The starting design is an 80-residue minibinder set against the antitoxin HicB from Actinomycetaceae, whose sequence here may cover only one domain.

Target sequence: MRVMIDVKLNRSGKWWAAEVPVGDRTFYTQGRDLAEVKMMAEDVLKMCAEDETLPNPESMEVNLVLPRAFAADIAAYRSDQEAAQVAAEKSRKTQSTLVVRLRGEGVKVADIAAMLGITKGRVSQLAKA

Starting design: MKEYNVTILEIIRYEDYVHLEMELSSEDSDEKKEFEVVISKKYYDDFEDEDGDGDGDDEEDKDIREMFPPILRQPKKRFQ

The two are predicted to dock like this:
């Protein structure tokens, strides 16, 4: 069982500033990059566990929450990336279907490769599926 | 425009970082707000060279905003 601790990040000059909520307390820390900030946030959790402020630190995981100014652009990028992945999967299925159908109609491997812009070896692989 | 005073209430040293318990106060209010800062010793800049009570050194300029700029530094705008 795992509890996520939402660590809010802000950009300040060359630093990432972080707010680490622990119970009703908020700890402020900072780092030069995201890896360092995450490490500092994890150190805050360990510190709180050692003074018994945090009863179960091993069940906690740091989630870095980017500033809102970055989040929208990153979400758009992620959405575009997923759409590209879906399109690629659809293309692979279409490609396999076409190869199987064309081989069934007696089209030679070399001609299928030329028609689809892929290698003869790839055509042979897809024909087995 | 009111300014805030920042006071270090306690310094707790660990192997790789320092835990500062801080207090933010203002002359235009009776309210005081405690907050906590954890900074890596490599960025502590010898703010306290293992001995915060150093003899005659001007360590009294302990404005955390200068040591910990991303969190405490305000732009030139005043608080409301």
């Amino acid at each position: 069982m795992r509890v996520m601790i939402d660590v809010k990040l802000n950009r300040s000059g060359k630093w990432w500033a972080a707010e680490v909520p622990v119970g009703d307390r908020t700890f402020y820390t900072q780092g030069r990059d995201l890896a360092e900030v995450k490490m500092m946030a994890e150190d805050v959790l360990k510190m709180c566990a050692e003074d018994e402020t945090l009863p179960n630190p091993e069940s906690m995981e740091v989630n870095l929450v980017l500033p809102r100014a970055f989040a929208a652009d990153i979400a758009a990028y992620r959405s575009d990336q997923e759409a590209a992945q879906v399109a690629a999967e659809k293309s692979r299925k279409t490609q396999s279907t076409l190869v199987v159908r064309l081989r069934g109609e007696g089209v030679k491997v070399a001609d299928i490769a030329a028609m689809l812009g892929i290698t003869k070896g790839r055509v042979s692989q897809l024909a087995k599926a | 425009m009111k300014e805030y005073n920042v006071t270090i209430l306690e310094i707790i040293r660990y192997e790789d970082y320092v835990h500062l318990e801080m207090e933010l106060s203002s002359e235009d209010s009776d309210e005081k707000k405690e907050f906590e800062v954890v900074i890596s010793k490599k960025y502590y800049d010898d703010f306290e060279d293992e001995d915060g009570d150093g003899d005659g050194d001007d360590e009294e300029d302990k404005d955390i905003r200068e040591m910990f700029p991303p969190i405490l530094r305000q732009p030139k705008k005043r608080f409301q």

The binder's third strand pairs with a target strand. Binder Glu36 and Val38 form backbone hydrogen bonds with target Tyr28, and Val38 adds one to target Thr29. On the target's helical surface, Met47 meets binder Tyr14, Tyr17, His19 and Val38, while Glu36 is engaged by Lys42 and Tyr43 from the binder's first helix. Binder Phe35 and Phe68 both rest against target Tyr28.

All structures and binding outcomes described here are computed, and none has been measured. Every mutation is in the binder, and each round starts from, and is compared with, the best design so far.

## Round 1: K33L

K33L leaves predicted binding about the same and is not kept. Position 33 lies in the binder's third strand, but neither lysine nor leucine makes a lasting contact with the target, which probably explains why removing the charge matters so little.

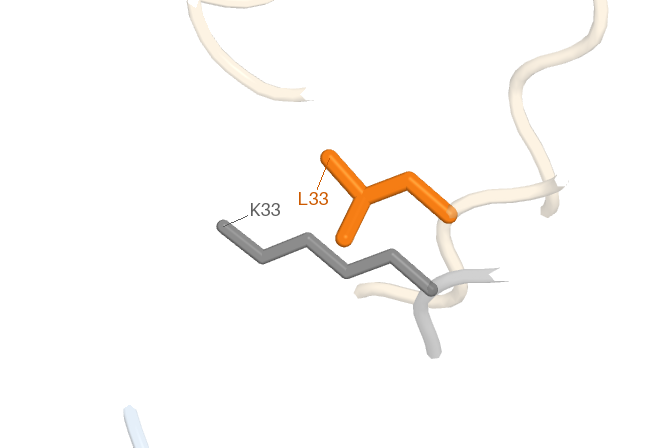
K33L has no target residue near enough to draw; in all close-ups the old side chain is gray, the new one orange and target residues blue. Here and below, any dashes link polar atoms that lie close in one sampled model; only those that persist from model to model count as bonds in the text.

## Round 2: Y17P

Y17P is predicted to bind far worse and is discarded. Tyr17, in the binder's second strand, lies against target Asp43 and Met47, whereas the proline variant has no reliable placement. Proline removes both the aromatic ring and a backbone hydrogen-bond donor, so it may cost packing and strand stability together.

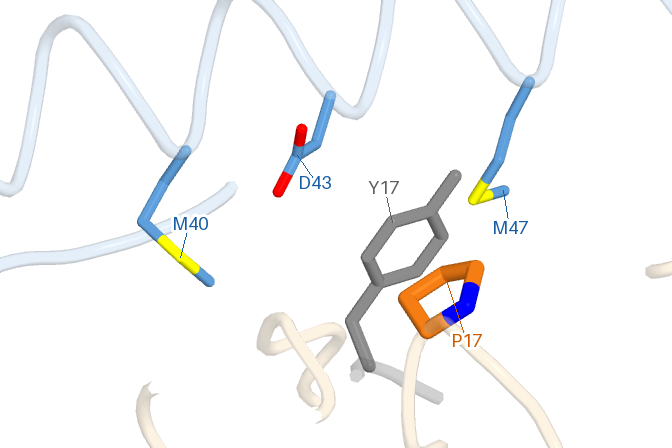
Y17P is shown with target Met40, Asp43 and Met47.

## Round 3: Y14E + Y17W + F68I

The predicted effect of Y14E + Y17W + F68I is negative, and the set is dropped. Binder Tyr14 and Tyr17 had covered target Met47, and the loop residue Phe68 had spanned target Tyr28, Thr29 and Gln30. The variant's position is uncertain. Glutamate is a poor partner for methionine, tryptophan needs more room and isoleucine lacks a flat face, but these possible costs cannot be separated.

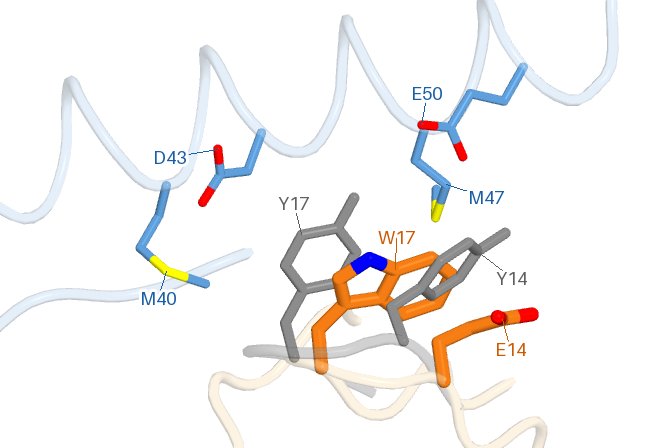
Y17W and Y14E appear beside target Met40, Asp43, Met47 and Glu50.

## Round 4: Y17N + Y43W + P70Q

By the model, Y17N + Y43W + P70Q is far less likely to bind, so it is rejected. No clear binding arrangement emerges. Asparagine offers target Met47 little nonpolar surface, and tryptophan lacks the hydroxyl of binder Tyr43, which had leaned on target Trp15 and hydrogen-bonded to target Glu36. Pro70, in the binder's second helix, had no stable contact, although replacing it could alter the backbone.

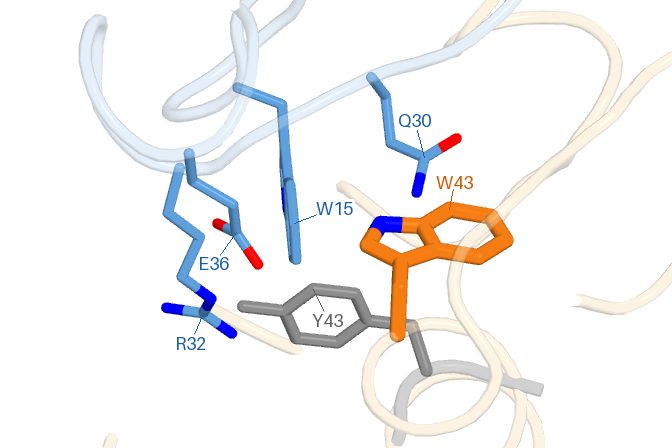
Y43W is drawn with target Trp15, Gln30, Arg32 and Glu36.

## Round 5: E21M + K42Q + F68D

E21M + K42Q + F68D has a strongly negative predicted effect and is set aside. Binder Glu21, in the second strand, only grazed target Arg25, while Lys42 formed a salt bridge with target Glu36 that neutral glutamine cannot reproduce. Aspartate at 68 puts a charge where a ring lay across the target strand. Any of these may contribute, as the variant cannot be placed with confidence.

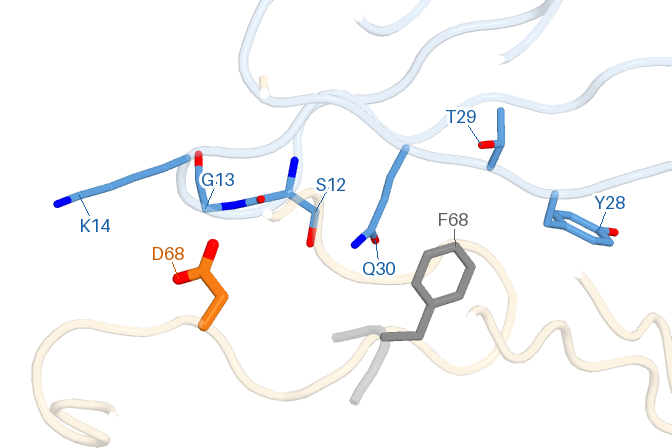
F68D, overlaid on the earlier design's pose, is shown near target Ser12, Tyr28, Thr29 and Gln30.

## Round 6: F68Q

F68Q alone is predicted to bind far worse and is not retained. The phenylalanine's packing against target Tyr28, Thr29 and Gln30 gives way to an uncertain complex. This suggests that the binder, at this stage, depends on a broad nonpolar side chain that flexible, polar glutamine cannot replace.

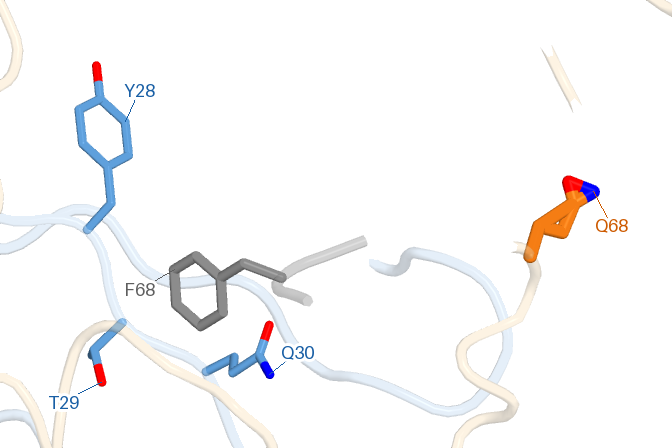
F68Q is superimposed on the earlier design's pose, with target Tyr28, Thr29 and Gln30.

## Round 7: Y14F

Y14F is predicted to bind worse, so the tyrosine stays. This binder loop residue packed against target Met47, and phenylalanine could in principle do the same, yet no dependable pose results. Only a hydroxyl is lost, which hints that a polar tip is useful here, though the original contact does not explain why.

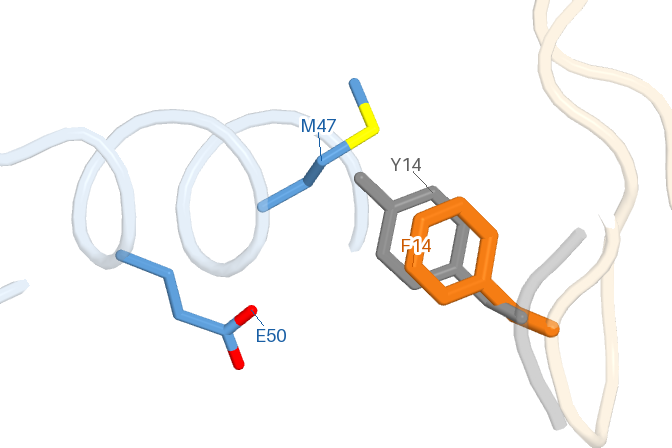
Y14F is shown alongside target Met47 and Glu50.

## Round 8: F68H

F68H makes binding much less likely, by the model, and is discarded. Histidine keeps a flat ring where phenylalanine met target Tyr28, Thr29 and Gln30, but the binder no longer settles convincingly. Aromatic character alone appears insufficient, perhaps because this ring is smaller and more polar.

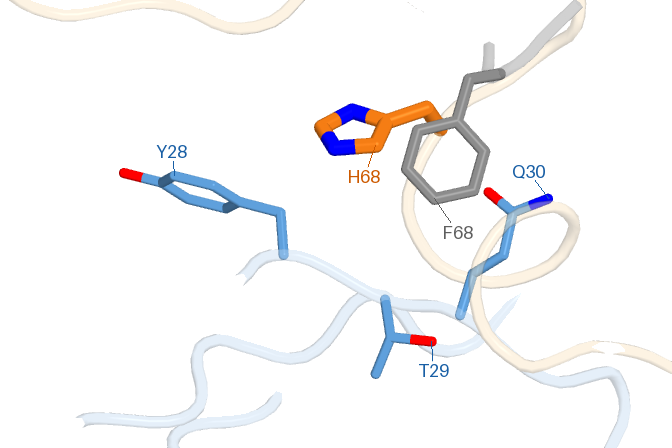
F68H, laid over the earlier design's pose, appears with target Tyr28, Thr29 and Gln30.

## Round 9: Y17H + E36I + P70I

For Y17H + E36I + P70I the predicted effect is negative, and none is kept. Binder Glu36 had formed a salt bridge with target Arg25 and packed against Phe27. Isoleucine suits a strand but cannot pair with that charge, and histidine at 17 offers target Met47 a smaller ring. Pro70 had no persistent contact to lose. With the new pose unresolved, the cause remains open.

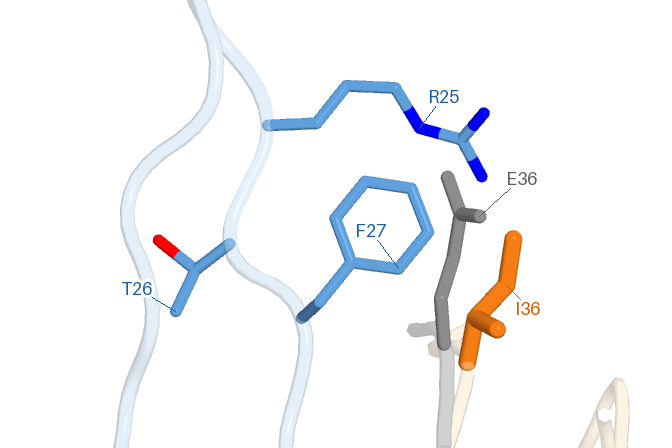
E36I is drawn beside target Arg25, Thr26 and Phe27.

## Round 10: V38M + K42L + I71K

V38M + K42L + I71K is predicted to bind much worse and is dropped. Binder Val38 had joined the strand pairing while fitting against target Val44 and Met47, where a longer methionine may be crowded. Leucine at 42 cannot form the salt bridge to target Glu36, and lysine adds charge at a second-helix position that had no steady contact. The variant yields no trustworthy pose to distinguish these effects.

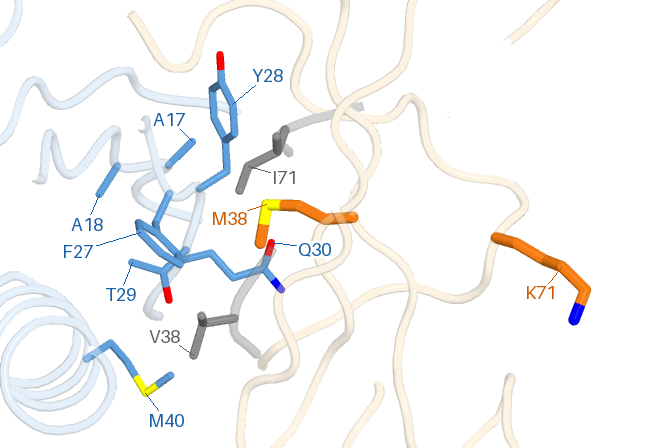
V38M and I71K are overlaid on the earlier design's pose, near target Phe27, Tyr28, Thr29, Gln30 and Met40.

## Round 11: K42N

K42N is less likely to bind, by the model, and is rejected. Short, neutral asparagine cannot reproduce the salt bridge from binder Lys42 to target Glu36, and the placement becomes doubtful. That charge pair therefore seems useful in the present design.

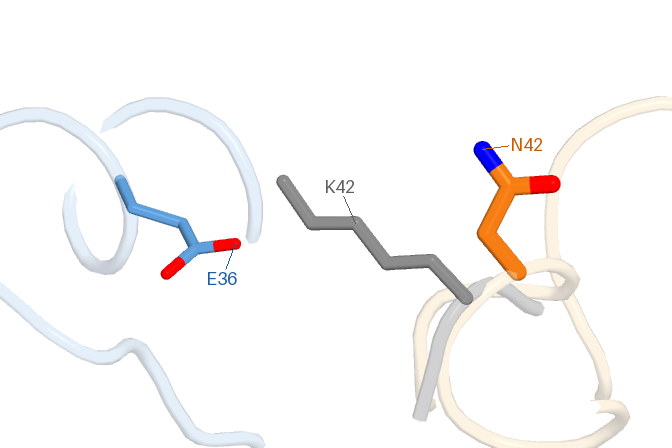
K42N is shown with target Glu36.

## Round 12: V37A

V37A is predicted to bind better and becomes the best design so far. In the binder's third strand, valine only brushed target Tyr28, whereas alanine packs against it. The smaller side chain may allow a closer approach in this arrangement, although that need not mean the position always requires a small residue.

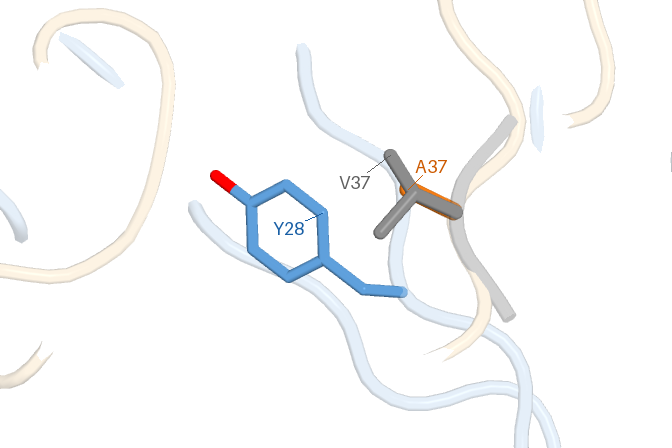
V37A appears beside target Tyr28.

## Round 13: Y14E + S40I + F68L

The predicted effect of Y14E + S40I + F68L is strongly negative, leaving the V37A design in place. Binder Tyr14, Ser40 and Phe68 had packed against target Met47, Met40 and Tyr28, respectively, and the variant has no well-defined position. Two rings are lost and the small serine in the third strand gains bulk, so either poorer coverage or crowding could be responsible.

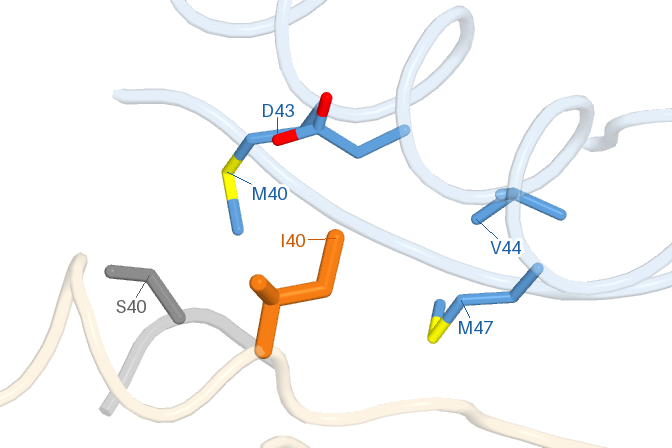
S40I is drawn with target Met40, Asp43, Val44 and Met47.

## Round 14: F35G + V38I + F68Y

F35G + V38I + F68Y is predicted to bind worse and is not adopted. Isoleucine preserves the backbone bonds and packing of binder Val38. However, glycine at 35 scarcely reaches target Tyr28, and tyrosine at 68 leaves that residue and only skims target Gln30.

The binder shifts, bringing its Leu24 against target Tyr28, but binder His19 loses target Phe27 and the Lys42 salt bridge breaks. Reduced aromatic packing around Tyr28 is a plausible cause, though no mutation is isolated.

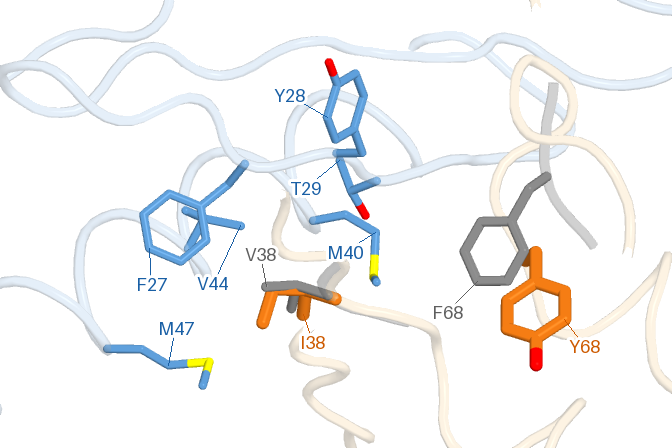
V38I and F68Y are shown with target Phe27, Tyr28, Thr29, Met40, Val44 and Met47.

## Round 15: D16N

With D16N, predicted binding is essentially unchanged, and the aspartate is retained. Neither side chain at this binder loop position holds a contact with the target, so the charge appears to matter little in this pose.

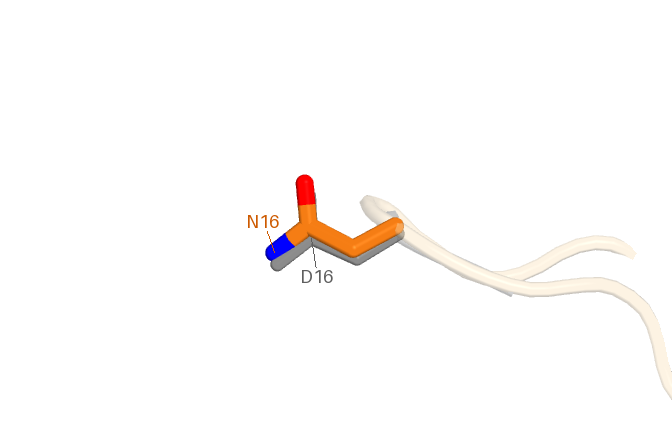
D16N is shown with no target residue close enough to include.

## Round 16: E36K + V38W + S40Y

E36K + V38W + S40Y is far less likely to bind, by the model, and is discarded. All three alter the binder's pairing strand, and no credible pose remains. Lysine brings a like charge toward target Arg25, the former salt-bridge partner. Tryptophan and tyrosine may also overfill the spaces where valine met target Val44 and Met47 and serine met target Met40.

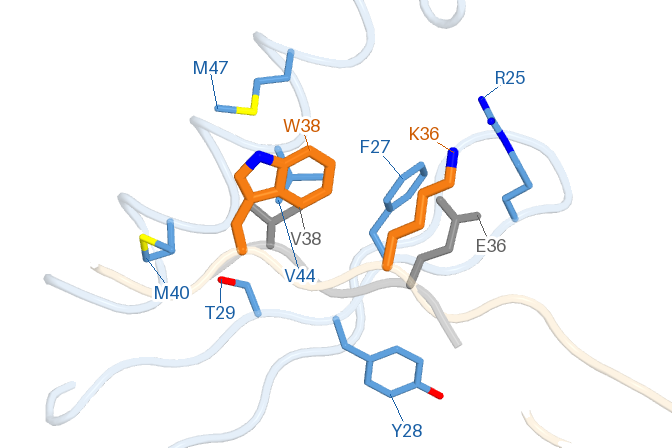
V38W and E36K appear with target Arg25, Phe27, Tyr28, Val44 and Met47.

## Round 17: Y14K + Y43D + P75V

Y14K + Y43D + P75V is predicted to bind far better, and all three are carried forward. Binder position 14 trades packing on target Met47 for a salt bridge with Glu50. Binder Asp43 gives up the tyrosine's contacts and pairs with target Arg32, despite lying near the like-charged target Glu36. Val75, in the binder's second helix, packs against target Tyr28, where proline had no steady contact.

More of that helix now engages, with binder Ile71 against target Thr29 and Gln30, and binder Gln74 against target Asn10. Meanwhile, binder His19 loses target Phe27, Ala37 loosens from target Tyr28, and the Lys42 salt bridge disappears. New charge pairs and a more closely seated helix may outweigh these losses, but no single mutation can take the credit.

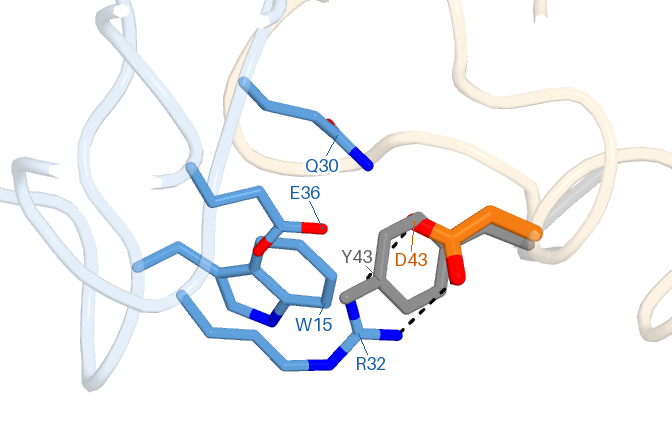
Y43D is drawn among target Trp15, Gln30, Arg32 and Glu36.

## Round 18: V6A + A37I + R78N

The predicted effect of V6A + A37I + R78N is positive, and the set is kept. Binder position 6, in the first strand, stays clear of the target, and position 37 only grazes target Tyr28 with either side chain. In the second helix, binder Arg78 had formed a salt bridge with target Glu19 but sat close to target Lys8. Asparagine removes that like-charge pairing and hydrogen-bonds to target Glu19 and Tyr28, a plausible benefit that is not tested alone.

Binder Met67 also gains a backbone hydrogen bond to target Gln30. Three binder contacts lapse: Lys14 with target Glu50, Ser40 with target Met40, and Pro70 with target Gln30.

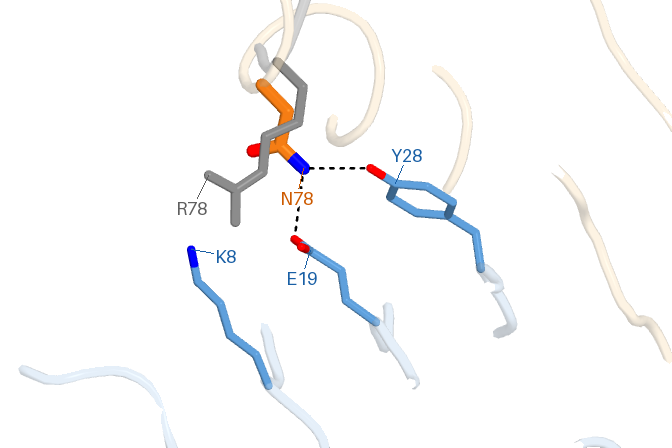
R78N is shown with target Lys8, Glu19 and Tyr28.

## The final design

The best design overall carries V6A + Y14K + V37I + Y43D + P75V + R78N. It is predicted to bind far better than the starting design, with a confidently modelled interface.

Final sequence: MKEYNATILEIIRKEDYVHLEMELSSEDSDEKKEFEIVISKKDYDDFEDEDGDGDGDDEEDKDIREMFPPILRQVKKNFQ

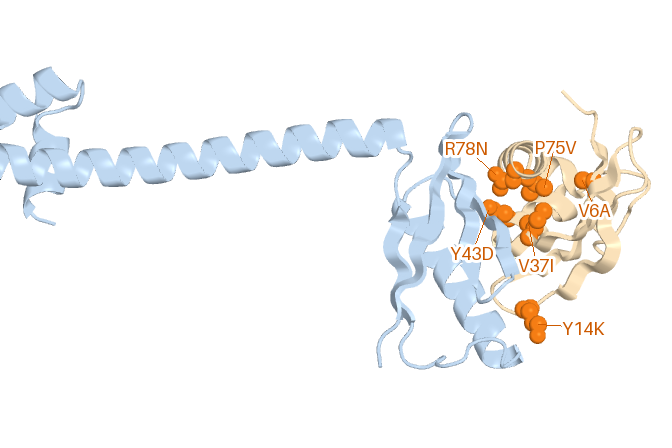
The whole final complex has the target in pale blue, the binder in pale orange and side chains that differ from the start as orange spheres.

## What the target wants

The predictions favor a binder that pairs a strand with the target backbone at Tyr28 and Thr29. Along that binder strand, they favor an aromatic residue at 35 against target Tyr28, an acid at 36 facing target Arg25, and a compact branched side chain at 38 against target Val44 and Met47. Binder Tyr17 and His19 complete the cover over Met47.

They also favor a helix lying on the target's strands. Nonpolar binder Ile71 and Val75 meet target Tyr28, and Pro70 meets target Ser12 and Trp15. Polar binder Arg73, Gln74 and Asn78 supply hydrogen bonds to target Ser12, Asn10, Glu19 and Tyr28. At the edges, binder Asp16 and Asp43 pair with target Lys46 and Arg32.

Some preferences appear to depend on the pose. Every variant replacing binder Phe68 or Lys42 is predicted to bind worse, yet neither is among the final interface contacts, and the Lys14 salt bridge is lost in a round that improves the prediction. The clearest warnings are against proline at binder position 17 and polar replacements for Phe68 in the starting arrangement. With less certainty, because these changes came in groups, the predictions also disfavor removing the acid at 36, stripping the ring from 35, or forcing bulky side chains into 38 and 40.